User: How can a small helical protein grip a surface where greasy side chains lie among polar and charged ones? That is the problem at this site on a bacterial AAA family ATPase.

The target sequence: MQALDVRWKSYPIVTITGPRQSGKTTLARAHFPDLPYQTLENPDTRAFAQEDPKGFLNQHPEGAILDEIQNTPELLSYLQGIVDEDNRPGQYVLTGSHNFNLLQTVSQSLSGRTSLLTLLPLSLSETSQAAARTIDEHIHTGFYPRLHQANAPEPYVYYADYFQTYVQRDIRSQANIRDNAQFERFIRLCAGRVGQLLNITSLANDVGISRITAENWLTFLETSYLCYRLQPYHANLGKRLTKSPKLYFYDVGLASYLIGIKTADQIATHPLRGELFENLIISDFHKQFHNAGDVPQLYFYRDLQGTEIDCVFPSANSTHLIEIKSGQTISSDQYKALFKVPPLAQHAENKRYLVHTGEQTQHRSELTILNLQDASTLYS

The starting minibinder: MFFEFYREVLRIYREHGRFDYQLFLVIFLRYYQKSKEKGISEEEQEEFYEYYEEFQDEFIRLNLR

Backbone model:
């Protein structure tokens, strides 16, 4: 919300991107209730915009919310013309599902004229109607807004429908992928490797596709905000032990669905529970960065001695080192690695955190132990 | 083909003063699709991918600076 106001005051256009059903339309309309609203998902509206772009835009000479703009990308060059003639901030809000053609066109046609914001599914702190959910219930439900509203469908039903529409219809079409079953197998295998070092060749072999095809498909999933690669930290170290990233999903509920979890009860004994909890926390840091209007700077750490830290990010004059453990009992074995990491950045101290599932936050002299709620506002 | 990719990413970095990983991925998809449309061999696409991996590492380092 605040990041919208800052950009609105400085740019004639603000563009909100993100996966389908992340709440972009709701955010735009709630934040700008006095702007006229047009959706390009409506066939009649789309036909008008395509046949007479100038006439369509002249309906709202003071500006508008143009929703799902990827359905009519030809409007972008006309918007360029309008804001070039009348270079006032605060004219248009564009929303669009993440789409490689849209982002390319926006970067070329509207460069310098639009500010880009990404809206992911809800953060932990944004679940304001947080019923007392256990960790396993959070992992199962995930964070798409529809699952946090009245009369929400069961998560299994929701994600089955979401997969069929957004993933198989929209993403596969953009990626020009002909084999539905092979693409589904690829995505499910990605989810089965959540929190693990990515071996793209191994993934390609298991699916029966080439390595370059696997890279291309993964990149489509990433640009659609379904999954991401957490990169190893290597600034100021000269060398790093591994170049392989770790694979995570932006929404842990989707990952749970893809690995066949149907109920929250199944998570407690699932072999991947630790990785799913890591996914929940690291993806919440992504959301915290994006909600602040910042580009995420998230990494993991691993050195030649085998010391590994689950998540690392810079913040102000410090570097945050974060261990993520799904158990409720705190022991020194869970956090001792934090003390083995040398200062990672010039002129910044390491700050050490352990995120756990217990109720207590503890502010110790050289370590902060965070409960889930306090971890949910760590970047802010 | 890699040369054009490299110049495009550097242009965006110069204009924005920072690395945007999502835009980097979008540019990769564009050049990958162009290579398929031009009928470039699978061996040539693998060579592009190897340069892409090295270049990705460089852009991650730029993002930290």
């Amino acid at each position: 919300m605040q990041a919208l106001d800052v950009r609105w005051k400085s740019y004639p256009i603000v563009t909100i991107t993100g996966p389908r059903q992340s709440g972009k339309t709701t955010l735009a309309r709630a934040h700008f209730p006095d702007l006229p609203y047009q959706t390009l998902e409506n066939p009649d509206t789309r036909a008008f915009a395509q046949e007479d772009p100038k006439g369509f835009l002249n309906q709202h000479p003071e500006g508008a919310i143009l929703d799902e703009i990827q359905n009519t990308p030809e409007l972008l060059s006309y918007l360029q013309g309008i804001v070039d003639e009348d270079n006032r901030p605060g004219q248009y809000v564009l929303t669009g599902s993440h789409n490689f053609n849209l982002l390319q066109t926006v970067s070329q046609s509207l460069s310098g004229r639009t500010s880009l914001l990404t809206l992911l599914p809800l953060s932990l702190s944004e679940t304001s109607q947080a019923a007392a959910r256990t960790i396993d219930e959070h992992i199962h439900t995930g964070f798409y807004p529809r699952l946090h509203q009245a009369n929400a469908p069961e998560p299994y039903v929701y994600y089955a429908d979401y997969f069929q529409t957004y993933v198989q219809r929209d993403i596969r079409s953009q990626a020009n992928i002909r084999d539905n079953a092979q693409f589904e197998r690829f995505i499910r295998l990605c989810a089965g490797r959540v929190g693990q070092l990515l071996n793209i060749t191994s993934l390609a072999n298991d699916v029966g596709i080439s390595r370059i095809t696997a890279e291309n498909w993964l990149t489509f999933l990433e640009t659609s905000y379904l999954c991401y690669r957490l990169q190893p930290y290597h600034a100021n170290l000269g060398k790093r032990l591994t170049k392989s990233p770790k694979l995570y999903f932006y929404d842990v509920g989707l990952a749970s669905y893809l690995i066949g979890i149907k109920t929250a009860d199944q998570i407690a004994t699932h072999p991947l529970r630790g990785e799913l909890f890591e996914n929940l926390i690291i993806s919440d840091f992504h959301k915290q960065f994006h909600n602040a209007g910042d580009v995420p700077q998230l990494y993991f750490y691993r050195d030649l001695q085998g010391t590994e830290i689950d998540c690392v990010f810079p913040s102000a004059n410090s570097t945050h080192l974060i261990e993520i453990k799904s158990g409720q009992t705190i022991s020194s074995d869970q956090y001792k690695a934090l003390f083995k990491v040398p200062p990672l950045a010039q002129h910044a101290e390491n700050k050490r955190y352990l995120v756990h599932t217990g109720e207590q936050t503890q502010h110790r002299s050289e370590l902060t132990i965070l409960n889930l709620q306090d971890a949910s506002t760590l970047y802010s | 083909m890699f040369f054009e990719f490299y110049r495009e990413v550097l242009r965006i970095y110069r204009e924005h003063g920072r690395f945007d990983y999502q835009l980097f991925l979008v540019i990769f998809l564009r050049y990958y699709q162009k290579s398929k449309e031009k009928g470039i061999s699978e061996e040539e696409q693998e060579e592009f991918y190897e340069y892409y991996e090295e270049f990705q590492d460089e852009f991650i380092r730029l993002n930290l600076r």

Expert: It has to cover nonpolar patches without stranding polar groups away from water. The binder's second helix lies against target F100, L103, T219, F220 and T223, while its third runs from target I212 toward Y233 and Y299. All structures here are computed, so every effect on binding is a prediction rather than a measurement.

User: Is binding to the target diminished in the Q45→E variant?

Expert: No, predicted binding is undiminished, and about the same. Binder Q45, in the third helix, grazes target I212. The similarly sized glutamate rests against it more fully, but its charge finds no partner. Q45 stays.

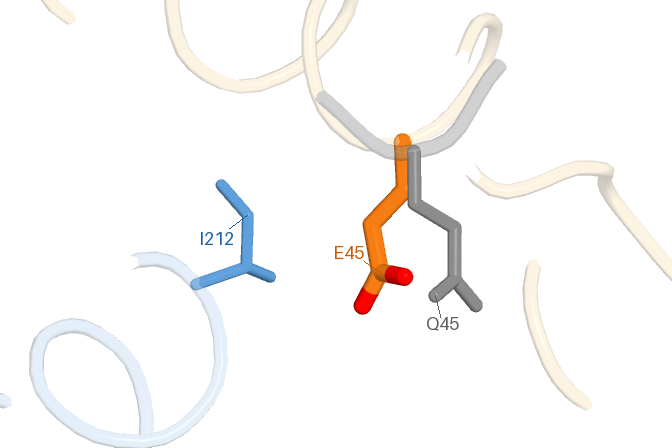
Q45→E beside target I212, with the old side chain gray, the new one orange and target residues blue. Dashes in these pictures mark polar contacts in a single prediction; only those that persist from model to model count as bonds in the text.

User: Is the H16→K variant a stronger binder than the running best?

Expert: Yes, it is predicted to be stronger, and becomes the running best. Neither residue at this first-helix position holds a steady target contact. Elsewhere, binder Y21 and N63 gain hydrogen bonds to target E222 and Q297, and binder L23 meets target L103, so the benefit may be indirect.

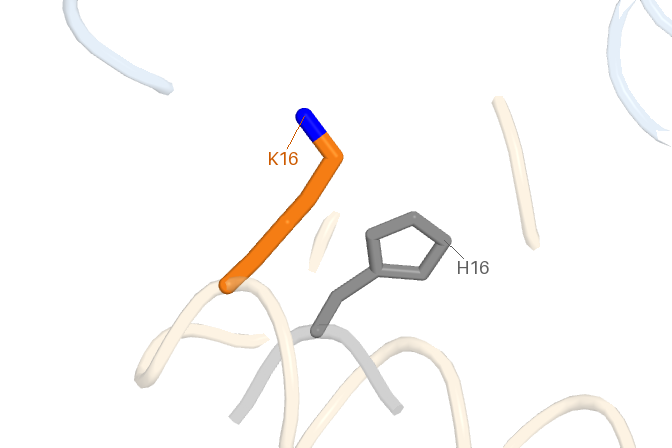
H16→K, with no target residue near enough to draw.

User: Classify the effect of D57→E on binding as increased, decreased, or unchanged.

Expert: Essentially unchanged, in the prediction. Binder D57, in the third helix, forms a salt bridge with target K243. The longer glutamate pairs with R240 as well, but exposed ion pairs compete with water and often add little. D57 stays.

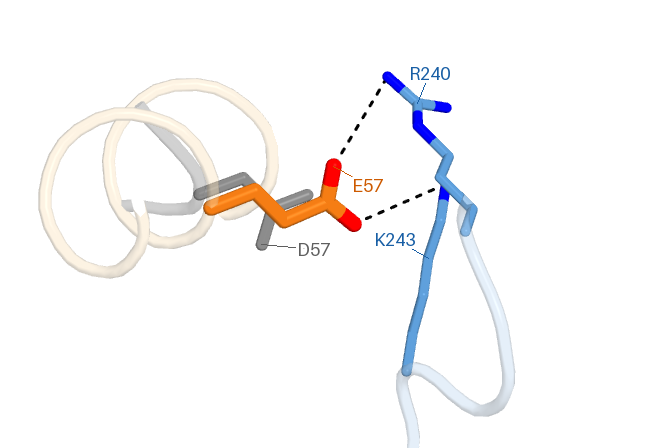
D57→E with target R240 and K243.

User: Is the V26→L variant going to bind the target worse?

Expert: No, it is expected to bind about equally. At this second-helix position, valine and leucine both nestle against target F100, L103 and T223, so the patch seems to accept either size. Binder Q22 gains a hydrogen bond to target Y250, while binder L23 leaves target L103. V26 stays.

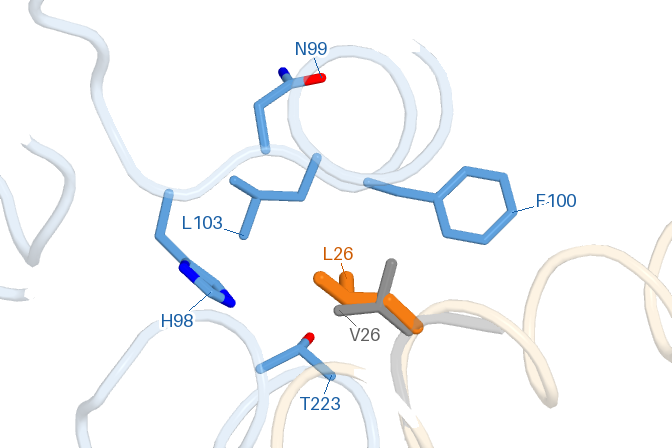
V26→L with target H98, N99, F100, L103 and T223.

User: Is the effect of Q56→L on affinity positive, negative, or null?

Expert: Positive, with a large predicted gain, and L56 joins the running best. The contacts don't explain it: both side chains only brush target Q231 from the third helix. Binder Q22 gains a hydrogen bond to target Y250, but that also appears with V26→L, to no net benefit. Leucine may help by stabilizing the helix.

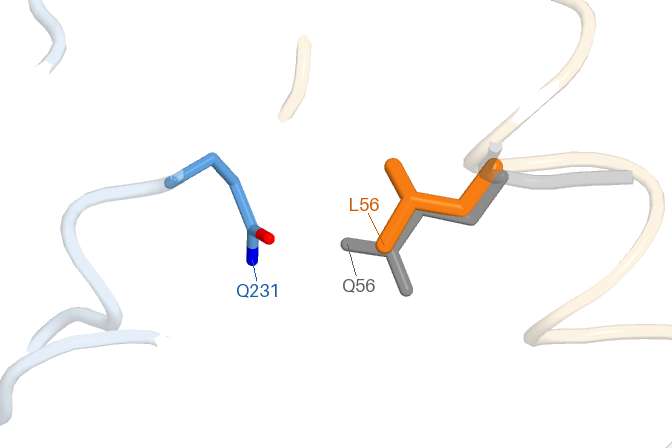
Q56→L beside target Q231.

User: How would F48→M/Y49→F/D57→E change the interaction with the target?

Expert: It would weaken it greatly, by prediction, so the variant is dropped. All three lie in the third helix. Binder F49 still touches target I212 and E215 but lacks the hydroxyl that bonds to the N216 backbone. Position 48 has no steady target contact either way, and 57 trades target H234 for a salt bridge with K243. D57→E alone was neutral earlier, which casts suspicion on the lost hydroxyl or altered packing around 48, though neither is isolated.

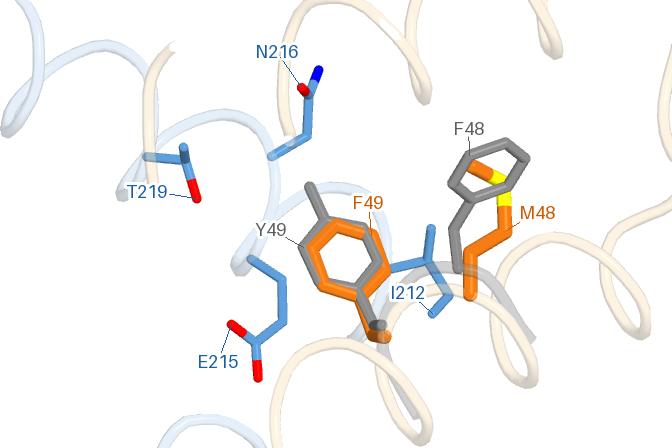
Y49→F and F48→M, with target I212, E215, N216 and T219.

User: Is binding diminished in the K16→F variant?

Expert: Yes, predicted binding is sharply diminished, and K16 stays. The lysine only skims target V295, whereas phenylalanine lies against target S107, S111, T114 and L116. Binder I12, E15 and Y32 also gain contacts, but binder D20 leaves target V295 and binder N63 loses its hydrogen bond to target Q297. The ring may draw the binder into a poorer position despite the added contact.

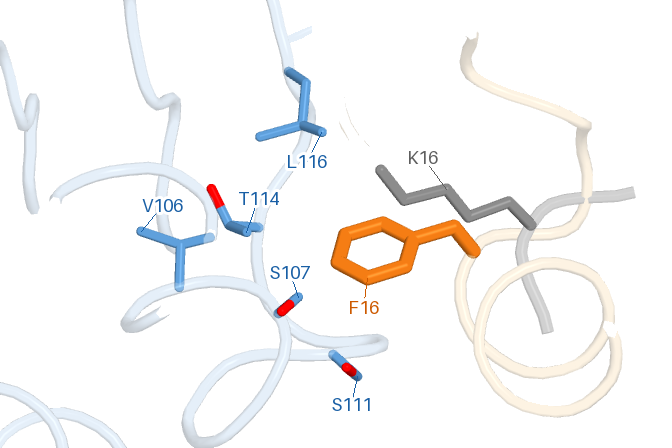
K16→F with target V106, S107, S111, T114 and L116, the old binder laid onto the new pose.

User: Is E8→D/R30→Q/D57→T a stronger binder than the running best?

Expert: No, it is modelled as equivalent and is not adopted. In the second helix, Q30 gives up arginine's hydrogen bond to target S107, keeps Q104 and adds F100. In the first, D8 loses a faint touch on target S107, while binder T57 shifts from target H234 to R240. Binder Y21 gains a hydrogen bond to target Q231. The charges at 30 and 57 look dispensable, although losses and gains could cancel.

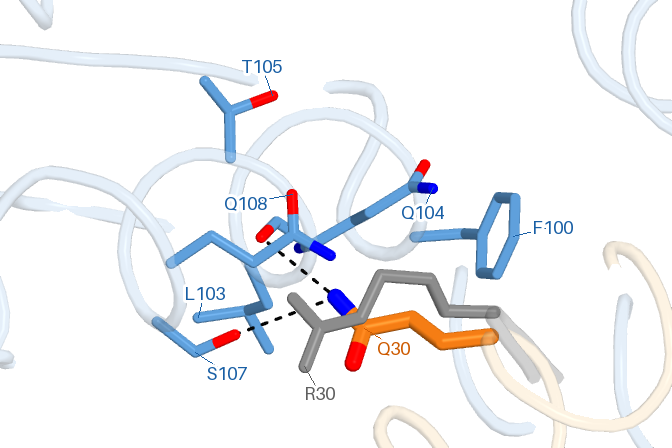
R30→Q with target F100, L103, Q104, T105, S107 and Q108.

User: Classify the effect of L25→D as increased, decreased, or unchanged.

Expert: Predicted binding is greatly decreased, and L25 stays. From the second helix, this leucine presses against target T219, E222 and T223. With aspartate, the binder has no reliable placement, so new contacts cannot be read. A likely reason is that it replaces nonpolar packing with a buried negative charge beside target E222.

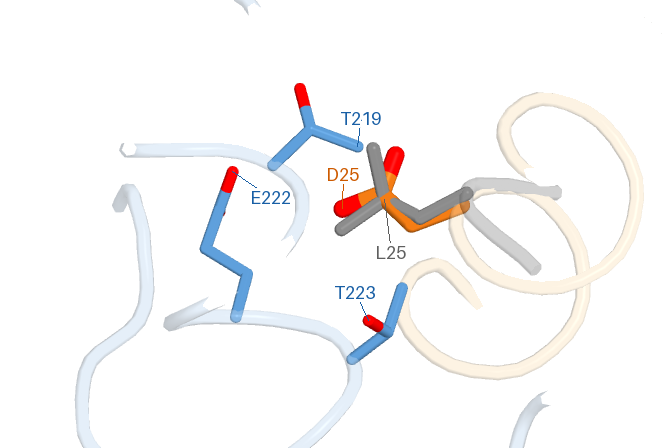
L25→D with target T219, E222 and T223, the variant laid onto the earlier design's pose.

User: Is Q33→L/E43→K/Y52→K going to bind worse?

Expert: No, it is predicted to bind better, and all three enter the running best. In the second helix, Q33 hardly reaches target F100, Q174 and F220, whereas leucine settles against both aromatic rings, a good nonpolar match. In the third, Y52 just grazes target R229, while lysine forms a salt bridge with target E215, though near R229's like charge. Position 43 has no steady contact before or after. The packing and the ion pair are both plausible contributors, but their shares are unknown.

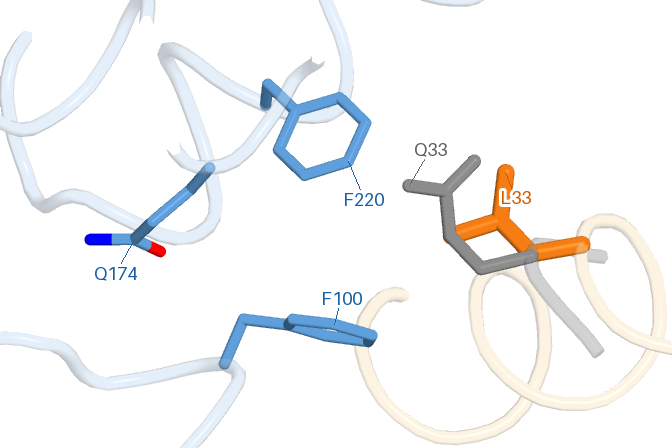
Q33→L with target F100, Q174 and F220.

User: Is the effect of R18→K on affinity positive, negative, or null?

Expert: Null, as modelled. This binder loop position keeps its positive charge and goes from a glancing contact with target Q297 to a fuller one. Binder L29 and Y49 gain contacts with target T223 and N216, and binder R61 leaves target H234, apparently an even exchange. R18 stays.

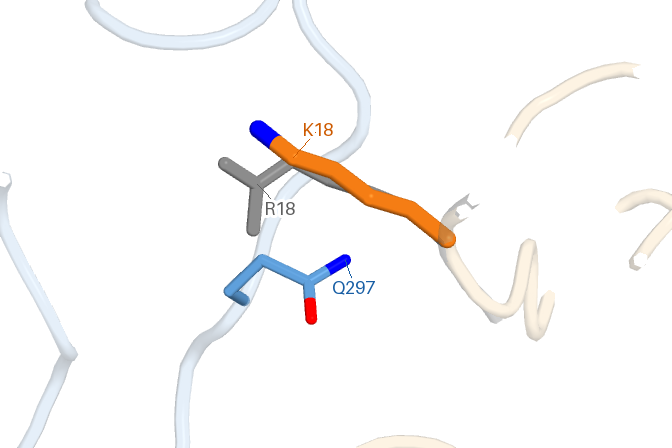
R18→K beside target Q297.

User: How would L23→F/Y32→F/E46→Q change the interaction?

Expert: It likely wouldn't change predicted binding, and the running best stands. In the second helix, F23 reaches target L116 where leucine had no steady partner, and position 32 skims target I212 and N216 with or without its hydroxyl. In the third, Q46 touches target I212 more lightly than glutamate. These may be small, offsetting changes at the rim.

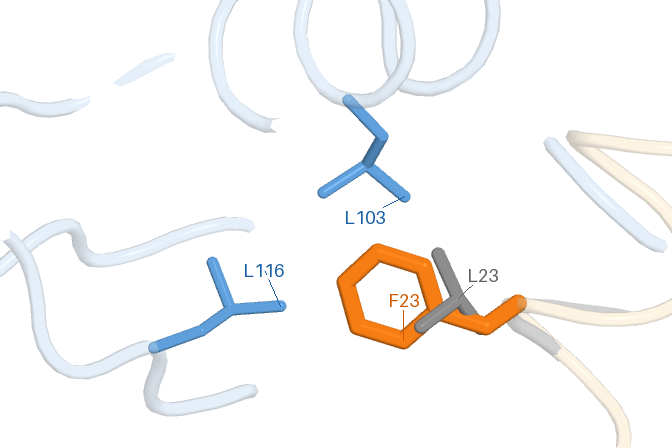
L23→F with target L103 and L116.

User: Is binding diminished in the K38→Q variant?

Expert: No, computed binding holds about level. Neither side chain at this second-helix position engages the target steadily, so removing the charge presumably costs little. K38 stays.

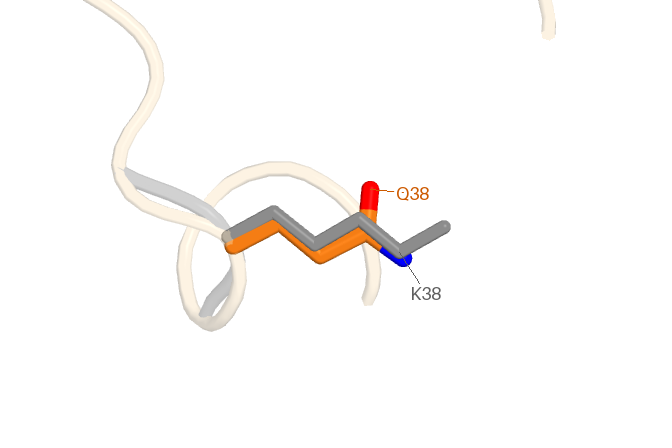
K38→Q, with no target residue within drawing range.

User: Is L10→K/I12→A/L62→E a stronger binder than the running best?

Expert: No, it is predicted to be equivalent and is set aside. Positions 10 and 12 in the first helix and 62 in the third lack steady target contacts before and after. That probably explains why three large nonpolar side chains can go.

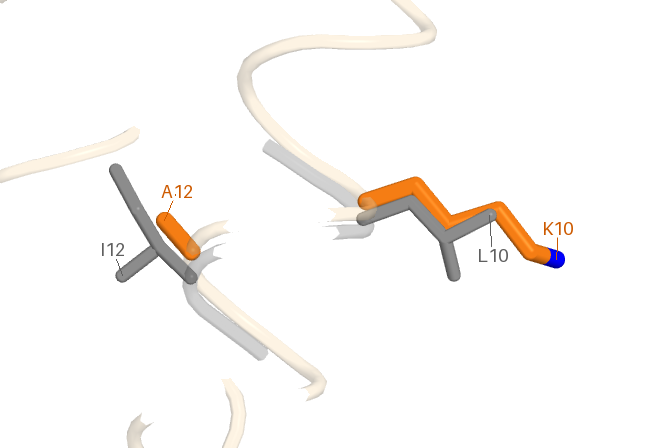
I12→A and L10→K, with no target residue close enough to show.

User: Classify the effect of R18→K/D20→E/L29→K as increased, decreased, or unchanged.

Expert: Decreased, by a wide predicted margin, so none is kept. Binder L29, in the second helix, lies against target F100, T219 and F220. Lysine keeps those neighbours and hydrogen-bonds to target N216, but brings a charge into greasy surroundings. In the binder's loop, K18 moves from target Q297 to V295, E20 retains V295, and F19 loses its backbone hydrogen bond to Q297. Since R18→K alone was neutral and D20→E is conservative, burying K29 is the likeliest cause, though it is not isolated.

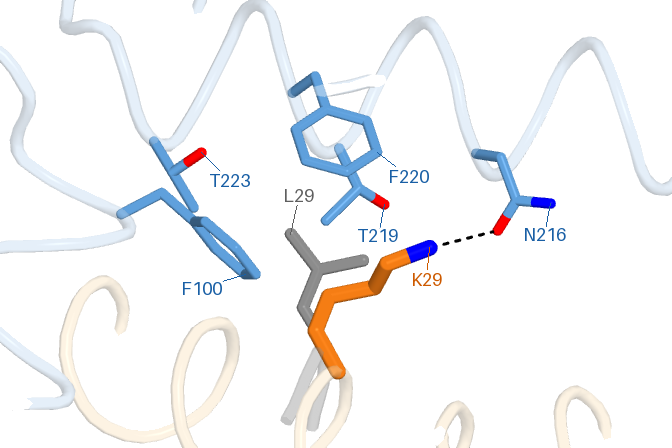
L29→K with target F100, N216, T219, F220 and T223.

User: Which design is best overall?

Expert: The one carrying H16→K/Q33→L/E43→K/Y52→K/Q56→L. It is predicted to bind far better than the start, with a confidently modelled interface.

Its sequence: MFFEFYREVLRIYREKGRFDYQLFLVIFLRYYLKSKEKGISEKEQEEFYEYKEEFLDEFIRLNLR

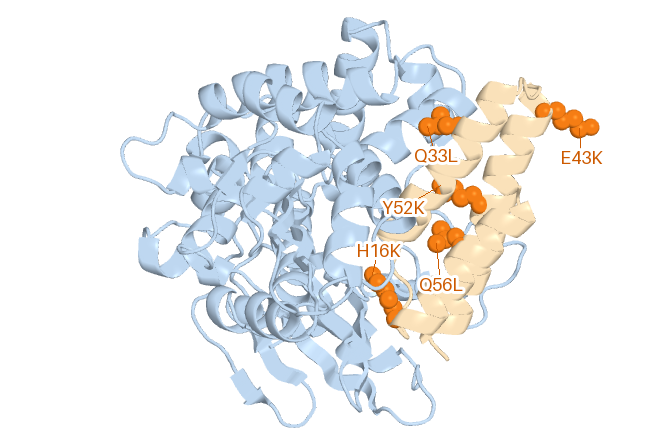
The final complex, target pale blue and binder pale orange, with side chains that differ from the start as orange spheres.

User: What does this target want from a binder?

Expert: The predictions favor a nonpolar stripe on the binder's second helix: leucine at 25, 29 and 33, and valine or leucine at 26, covering target F100, L103, T219, F220 and T223. Around it, binder Y21 and Q22 hydrogen-bond to target E222, and the backbone of binder F19 to target Q297.

On the third helix, the favored design has Y49 against target I212 and bonded to N216, K52 paired with target E215, and N63 bonded to target Q297 and Y299. Binder I60 and L64 add packing around target Y233, H234 and Y299. Lysine at 16 and leucine at 56 are favored too, though direct contacts don't show why.

The predictions argue against aspartate at 25 and phenylalanine at 16. With less certainty, they also disfavor lysine at 29 and changing F48 and Y49 together. Extra rim contacts or a further exposed salt bridge bring little predicted benefit.